# Antibody variants against an Altarchaeum arginyl tRNA synthetase N-terminal domain-containing protein

Target sequence: MQELRNLTKMLSNIKTRILSELRKFDKNASCEFSEHCDFTSTLAFKLAKKQNKNPANIAEEIVHKISYDLKDAVKVKAVNGYLNFYLTDKFYSEILPEIPDFKFEKQEKII

Starting antibody Fv, with each chain numbered sequentially: VH: QVQLVQSGAEVKKPGASVKVSCKAFGYTFTDNSLHWVRQAPGQGLEWVGWINPRRGRKNYAQKFQGRVTMTRDTSISTAYMELSRLRSDDTAVYYCARLQPDLYVLDIWGQGTMVTVSS VL: DIQMTQSPSSVSASVGDRVTIACRASESDSFPFNWYQQRPGKAPQLLIYAAYMLQSGVPSRFSGSGSGTDFTLTINSLQPEDFATYYCQQKQNFTWTFGGGTKLEIK

In silico complex, binder last:
């Protein structure tokens, strides 16, 4: 129970960092949990519609602009216009050092 | 050719359990989550849950919590959905469907498995 | 938990007509709607993703639009093969929800 509460707080903190980066492009940008990666955002589709541009191209531009500021905790990938966020091994080693088996399952256990 | 093939139709009594299988062909089974979606006769689609076959991570619709169990056997590229304590309103066609993670859609659907629950 | 209301529940139309189907979520979420087509006796098939993106092989007479809580599917110049039931769908985090469906009947 305590480990789950600690994980929930840490995920909220990293979600806040991700949102801070995305909101440089749109104040109403959001992200959510994903069964495929840790977080996903549809921001590029929203911007592409407004700008009449290809969502995949906008997603790549966003990844380029935000990856440096997130790299210690989150890897960002553009996939067909989606922005997919993957928590790094460094993020897990800093957050849950007393639960070493958790880091082998980080992609599938973070809810 | 990418394909999902499901087990055959089942007739069950109330209170029993049913286990439906979904075998994947033509892609790497562990690369994609599988969803289960049901459809009662004459009714709409109802999402049941998903399983990620790589480590067996899963999520169920709240309505099915405590009655559904999703599992898989990666050695035979097969996912399973087991529904327990069956009721007559569980009568439906049960589909498995593959998540296309690049689009966040269900791109390939199984043929469906009719489960009939009758007293 | 998101509730999705789809309207109309059924519609009758003639070949060549324009048909609009609406879908509304109970809560605003950033994830746009997907649309699926289900022909009688068949499994559903993807039609539109990310509110407005046509799946490969889908005719250009289909279009999607909307944002926030309100999304629409439009069929221009209805064809006989468009006789089907249409479902909107959204995800919120790990949870998926389908609309109730719209049955399109061609006179």
């Amino acid at each position: 129970m305590q480990e789950l509460r600690n994980l929930t707080k840490m995920l909220s903190n990293i979600k806040t960092r991700i949102l801070s980066e995305l909101r440089k492009f749109d104040k109403n940008a959001s992200c959510e949990f994903s069964e495929h990666c840790d977080f996903t955002s549809t921001l590029a589709f929203k911007l592409a519609k407004k700008q009449n541009k290809n969502p995949a191209n906008i997603a790549e531009e966003i990844v380029h602009k935000i990856s440096y500021d997130l790299k210690d905790a989150v890897k960002v990938k553009a996939v067909n216009g989606y922005l997919n966020f993957y928590l790094t091994d460094k993020f897990y080693s800093e957050i849950l050092p007393e639960i070493p088996d958790f880091k082998f399952e980080k992609q599938e256990k973070i809810i | 050719q990418v394909q999902l093939v499901q087990s055959g139709a089942e007739v069950k009594k109330p209170g029993a359990s049913v286990k439906v299988s979904c075998k994947a062909f033509g892609y790497t089974f562990t690369d994609n989550s599988l969803h289960w979606v049901r459809q009662a006769p004459g009714q709409g689609l109802e999402w049941v849950g998903w399983i990620n076959p790589r480590r067996g991570r899963k999520n169920y619709a709240q309505k099915f919590q405590g009655r559904v169990t999703m599992t898989r056997d990666t050695s035979i590229s097969t996912a399973y959905m087991e529904l327990s304590r069956l009721r007559s309103d569980d009568t439906a066609v049960y589909y498995c469907a593959r998540l296309q993670p690049d689009l966040y859609v269900l791109d390939i659907w199984g043929q469906g498995t009719m489960v009939t629950v009758s007293s | 938990d998101i509730q999705m209301t789809q309207s109309p529940s059924s519609v009758s139309a003639s070949v060549g007509d324009r048909v609009t189907i609406a879908c509304r979520a109970s809560e605003s979420d950033s994830f746009p709607f997907n649309w699926y087509q289900q022909r009688p006796g068949k499994a559903p098939q993807l039609l539109i993703y990310a509110a407005y993106m046509l799946q490969s092989g889908v005719p250009s007479r289909f279009s999607g639009s909307g944002s926030g809580t309100d999304f629409t599917l439009t069929i221009n110049s209805l064809q006989p093969e468009d006789f089907a039931t249409y479902y909107c769908q959204q995800k919120q985090n790990f949870t998926w929800t389908f609309g109730g469906g719209t049955k399109l009947e061609i006179k």

All structures and binding outcomes here are computed predictions, and none has been measured.

## Trial 1: heavy Y104F and light F94G

Heavy Tyr104 hydrogen-bonds to target Ser34, Thr40 and Asn84 and leans on Tyr82. Light Phe94 covers target Phe33, Ser34, Glu35 and Ile111. With Y104F and F94G, predicted affinity sinks far below the parent's.

The variant cannot be placed reliably on the target. Losing either the hydrogen-bonding hydroxyl or the packing ring could be responsible.

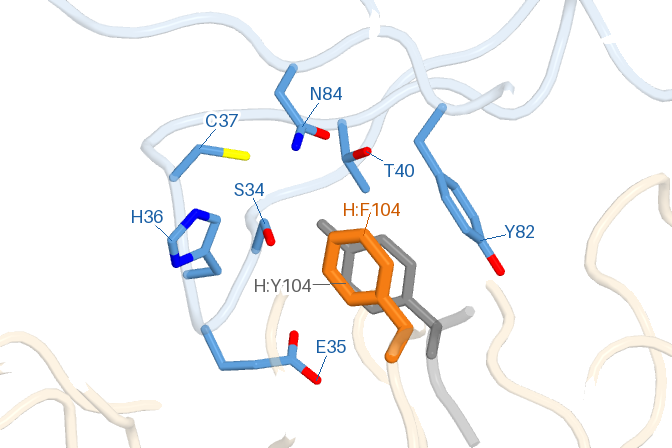
Heavy Y104F near target Ser34, Thr40, Tyr82 and Asn84, with the old side chain gray, the new one orange and target residues blue. Throughout, dashed lines are the polar contacts of just the one model drawn; a bond that most other predictions lack is treated as absent in the text.

## Trial 2: light S30M

Light Ser30, in CDR-L1, makes no consistent contact with the target. The modelled grip of the S30M variant loosens sharply.

No dependable binding mode emerges, and the parent's contacts don't explain why.

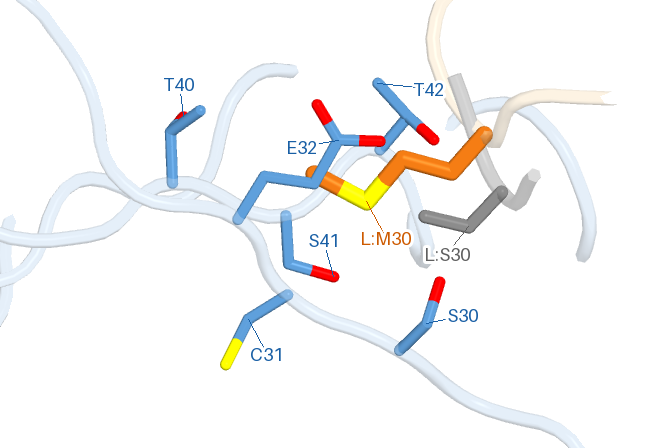
Light S30M near target Glu32, Thr40 and Thr42.

## Trial 3: light K91R and Q92R

Light Lys91 forms a salt bridge with target Glu32 and a hydrogen bond to the Phe33 backbone, while light Gln92 only grazes that glutamate. Swap in K91R and Q92R and the antibody ends up a weaker predicted binder.

Its placement is uncertain. Since arginine keeps the positive charge, the trouble may be its bulk or the second charge next door.

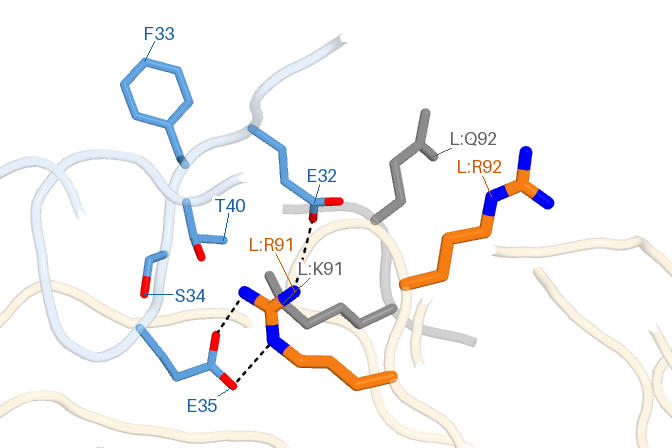
Light K91R and Q92R beside target Glu32 and Phe33.

## Trial 4: light F31Y and W96Y

Light Phe31 rests against target Glu32, Thr40, Thr42 and Tyr82, and light Trp96 donates a hydrogen bond to target Glu35. Together, F31Y and W96Y are predicted to be unfavorable for binding.

There is no trustworthy complex to inspect. The added hydroxyl may crowd light position 31, or light Tyr96 may miss the bond the indole makes.

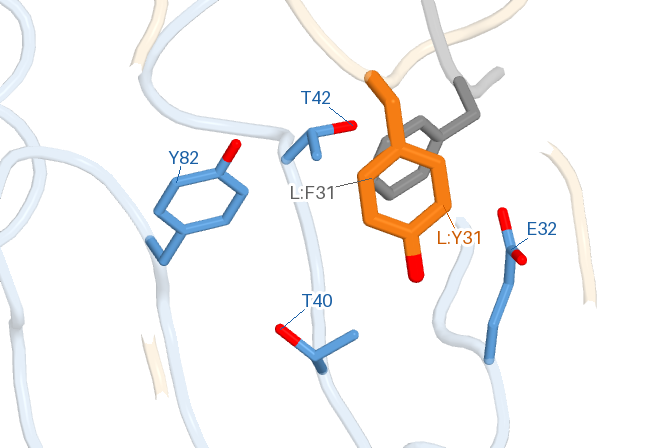
Light F31Y among target Glu32, Thr40, Thr42 and Tyr82.

## Trial 5: heavy N52Y and L99D

Heavy Asn52 brushes target Glu35 and Glu108, and heavy Leu99 lies against the same Glu35. Given N52Y and L99D, predicted binding drops steeply.

The new contacts are unresolved. Aspartate would plausibly repel target Glu35, although the bulky tyrosine could also be at fault.

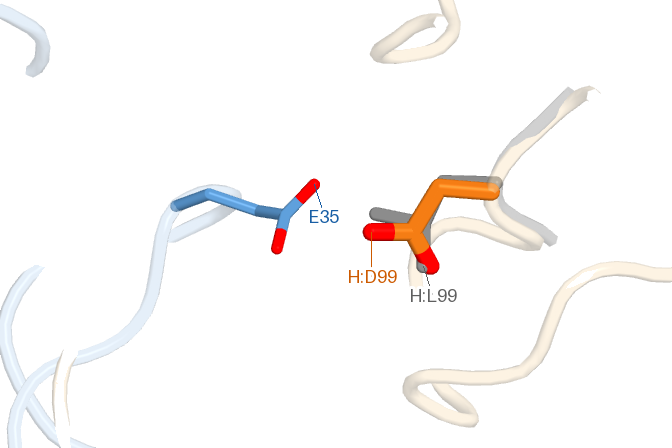
Heavy L99D, overlaid on the parent's pose, beside target Glu35.

## Trial 6: heavy R57A and light N93Y

Heavy Arg57 touches target Glu108. Light Asn93 hydrogen-bonds to the backbone of target Phe33 and, through its own backbone, to target Glu32. Honestly, the R57A and N93Y mutant looks like a big step backward in the prediction.

It has no well-defined position on the target. Tyrosine probably cannot copy asparagine's short polar link, and trimming the arginine may cost something too.

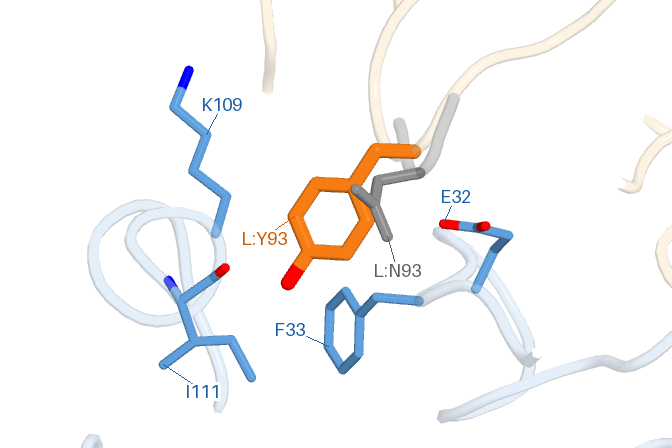
Light N93Y near target Glu32, Phe33, Lys109 and Ile111.

## Trial 7: heavy D102N

Heavy Asp102, in CDR-H3, sits against target Val79. The D102N variant's computed affinity stays about level with the parent's, and the parent is kept.

Asparagine preserves that contact, though a few light-chain contacts slip, including light Tyr49 against target Phe45. The negative charge seems dispensable when the shape is conserved.

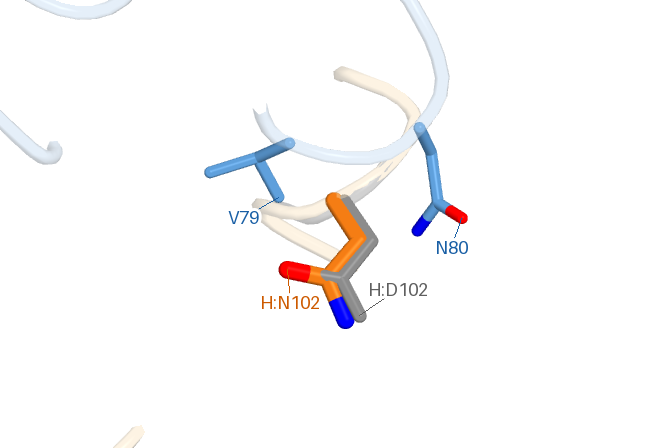
Heavy D102N beside target Val79 and Asn80.

## Trial 8: heavy P101S and light W96R

Heavy Pro101 meets target His36, and light Trp96 hydrogen-bonds to target Glu35. With P101S and W96R, the predicted grip loosens.

No convincing arrangement is found. Serine may let CDR-H3 flex, or arginine, despite complementing the glutamate's charge, may fit poorly in the space of a flat indole.

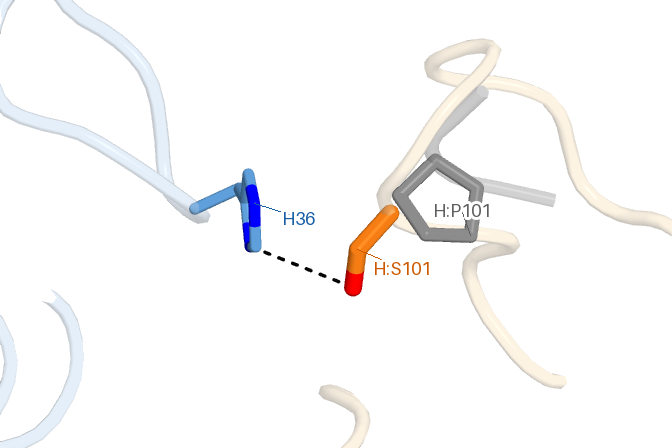
Heavy P101S beside target His36.

## Trial 9: heavy N52S and R54H

In CDR-H2, heavy Asn52 only skims target Glu35 and Glu108, and heavy Arg54 has no regular partner. Swap in N52S and R54H and the antibody ends up a stronger predicted binder, becoming the new parent.

Heavy Ser52 hydrogen-bonds to the backbone of target Glu35. Heavy His54 lies on target His36 and Cys37 and hydrogen-bonds to Asp38. Next door, heavy Arg55 now reaches target Tyr92 and the Leu87 backbone. Shorter side chains may let the loop settle closer, but neither change can be credited alone.

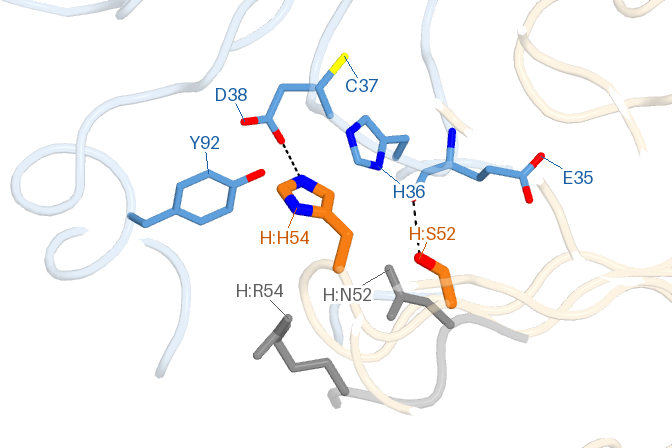
Heavy N52S and R54H near target Glu35, His36, Cys37 and Asp38, with the old binder overlaid on the new pose.

## Trial 10: heavy H54A

H54A removes the heavy-chain imidazole that contacts target His36, Cys37 and Asp38. The change is predicted to be roughly neutral for binding, and histidine stays.

Alanine makes no lasting contact, and the bonds from heavy Ser52 and Arg55 to the target backbone disappear. Heavy Ser33 and light Phe94 gain packing against target Glu35, which may compensate.

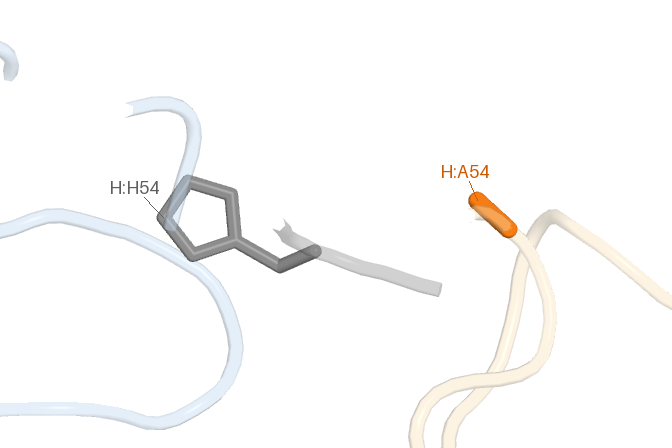
Heavy H54A, with the parent overlaid on the new pose.

## Trial 11: heavy H54G

H54G strips away the whole side chain of heavy His54, with its hydrogen bond to target Asp38. Modelled binding stays about level, and the parent is unchanged.

Glycine does not engage the target, and heavy Ser52 again lets go of target Glu35, while light Tyr52 gains contact with target Phe45. The earlier improvement may therefore owe more to heavy Ser52, or to removing heavy Arg54, than to histidine itself.

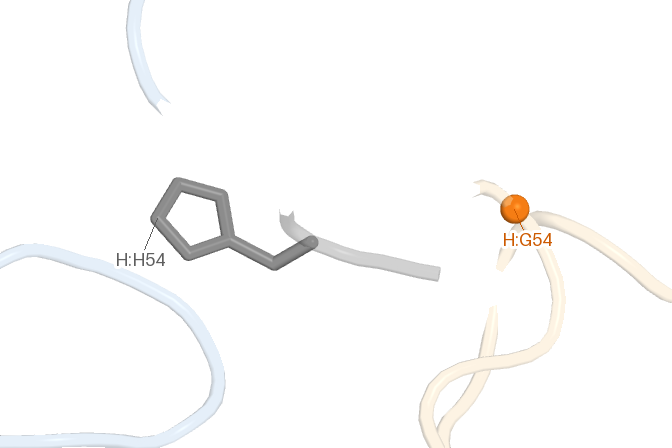
Heavy H54G, with the parent superimposed on the new pose.

## Trial 12: heavy L103W

In this parent, heavy Leu103 rests on target Asn80. The L103W mutant looks like an improvement in predicted binding and is carried forward.

Tryptophan keeps that contact and extends to target Phe45 and Tyr82, an aromatic patch that probably suits the broad indole. Elsewhere, heavy Arg55 gains a salt bridge with target Asp89, and light Pro32 comes away from target Thr42.

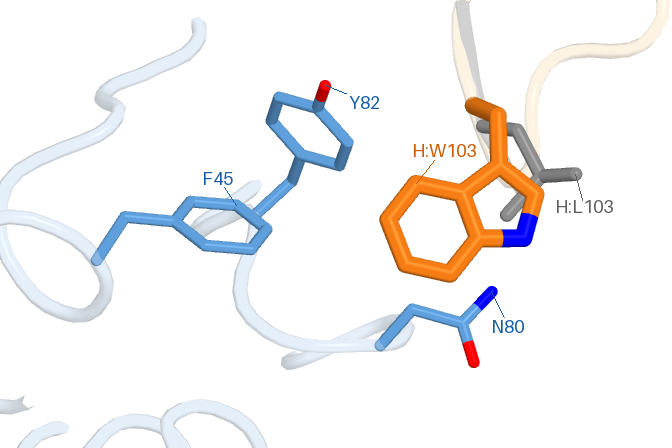
Heavy L103W beside target Phe45, Asn80 and Tyr82.

## Trial 13: light D29Y

Light Asp29 sits close to target Glu32, another negative charge. The D29Y variant's expected affinity sinks below the parent's.

Tyrosine removes the like-charge pairing, lies against the glutamate and hydrogen-bonds to it. These contacts look helpful and don't account for the loss.

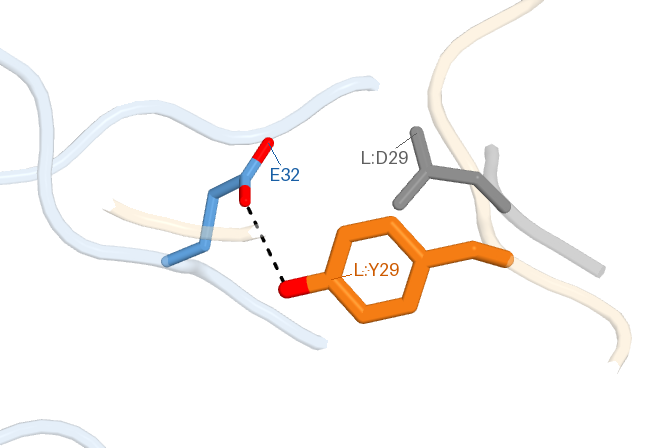
Light D29Y beside target Glu32.

## Trial 14: light P32F

Light Pro32 has no persistent target contact in the current parent. The computed grip of the P32F variant tightens, and it takes over as parent.

The ring settles against target Glu32, Thr40, Thr42 and Tyr82, the patch that light Phe31 covers in the starting design. Light Asp29 leaves target Glu32 and hydrogen-bonds to target Thr42. Both the added packing and the eased repulsion plausibly contribute.

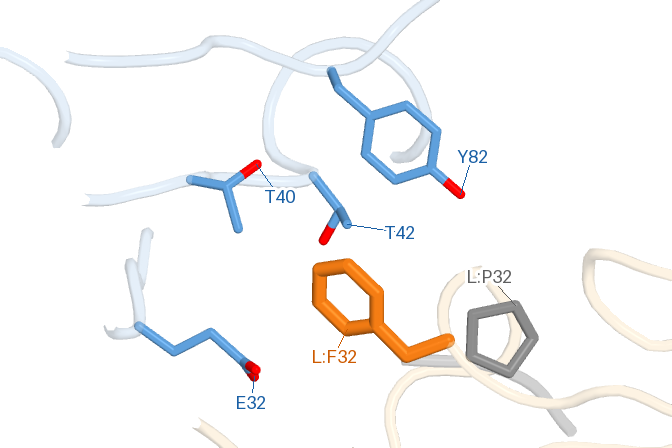
Light P32F among target Glu32, Thr40, Thr42 and Tyr82, with the old binder overlaid on the new pose.

## Trial 15: heavy H54I

Heavy His54 lies along target His36, Cys37 and Asp38, hydrogen-bonding to the aspartate. Swap in H54I and the antibody ends up a much weaker predicted binder.

Isoleucine finds no stable partner and the antibody shifts. Heavy Ser52 loses its bond to target Glu35, and heavy Arg55 its links to target Leu87 and Asp89. Because alanine and glycine are tolerated, albeit in an earlier parent, the likelier culprit is isoleucine's branched shape disturbing the loop.

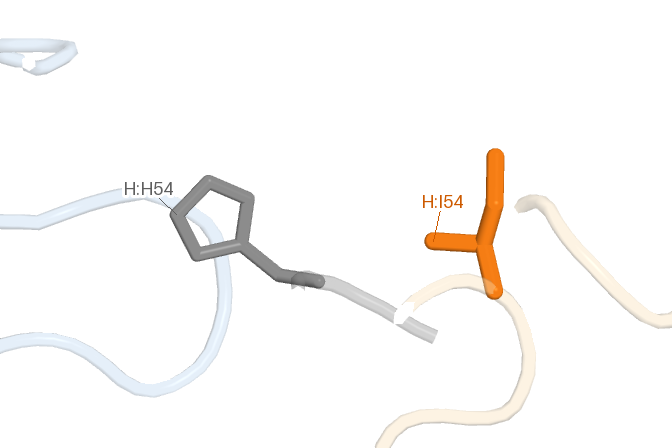
Heavy H54I, with the parent overlaid on the new pose.

## Trial 16: heavy D102K

Heavy Asp102 touches target Val79, and its backbone hydrogen-bonds to target Asn80. D102K is predicted to be strongly unfavorable for binding.

The complex is too uncertain to read. Since asparagine is tolerated, lysine's length or positive charge probably matters more than the missing acid.

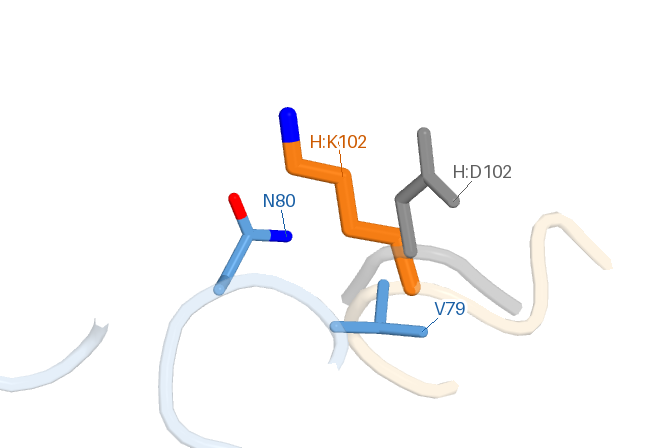
Heavy D102K, overlaid on the parent's pose, near target Val79 and Asn80.

## Heavy N52S, R54H and L103W with light P32F

The best design carries these four changes and is predicted to bind far better than the start, with a confidently modelled interface.

Final sequence: VH: QVQLVQSGAEVKKPGASVKVSCKAFGYTFTDNSLHWVRQAPGQGLEWVGWISPHRGRKNYAQKFQGRVTMTRDTSISTAYMELSRLRSDDTAVYYCARLQPDWYVLDIWGQGTMVTVSS VL: DIQMTQSPSSVSASVGDRVTIACRASESDSFFFNWYQQRPGKAPQLLIYAAYMLQSGVPSRFSGSGSGTDFTLTINSLQPEDFATYYCQQKQNFTWTFGGGTKLEIK

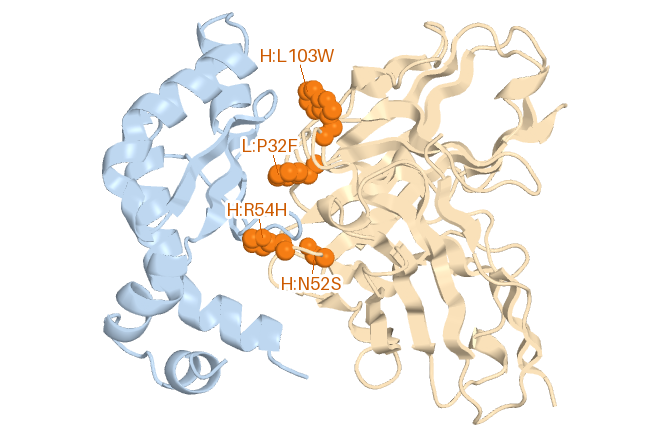
The final complex, with the target pale blue, the binder pale orange and side chains that differ from the start as orange spheres.

## What this target wants from a binder

The predictions favor precise polar partners for the target loop from Glu32 to Cys37. Heavy Ser33, heavy His35 and light Trp96 hydrogen-bond to target Glu35, while light Lys91 and Asn93 hold target Glu32 and Phe33. Heavy Tyr104 links target Ser34, Thr40 and Asn84, and heavy Leu99, heavy Pro101 and light Phe94 supply packing. This core seems best preserved, though the evidence comes only from paired changes.

Around target Thr42, Phe45 and Tyr82, the models reward aromatic rings, namely tryptophan at heavy 103 and phenylalanine at light 32. In CDR-H2, they favor serine at heavy 52 together with histidine, alanine or glycine at heavy 54. In the final model, heavy Arg55 and Arg57 pair with target Asp89 and Asp38, respectively. Heavy 102 suits a short polar residue, either aspartate or asparagine.

The predictions argue against isoleucine at heavy 54, lysine at heavy 102, tyrosine at light 29, methionine at light 30 and, more tentatively, an acid facing target Glu35.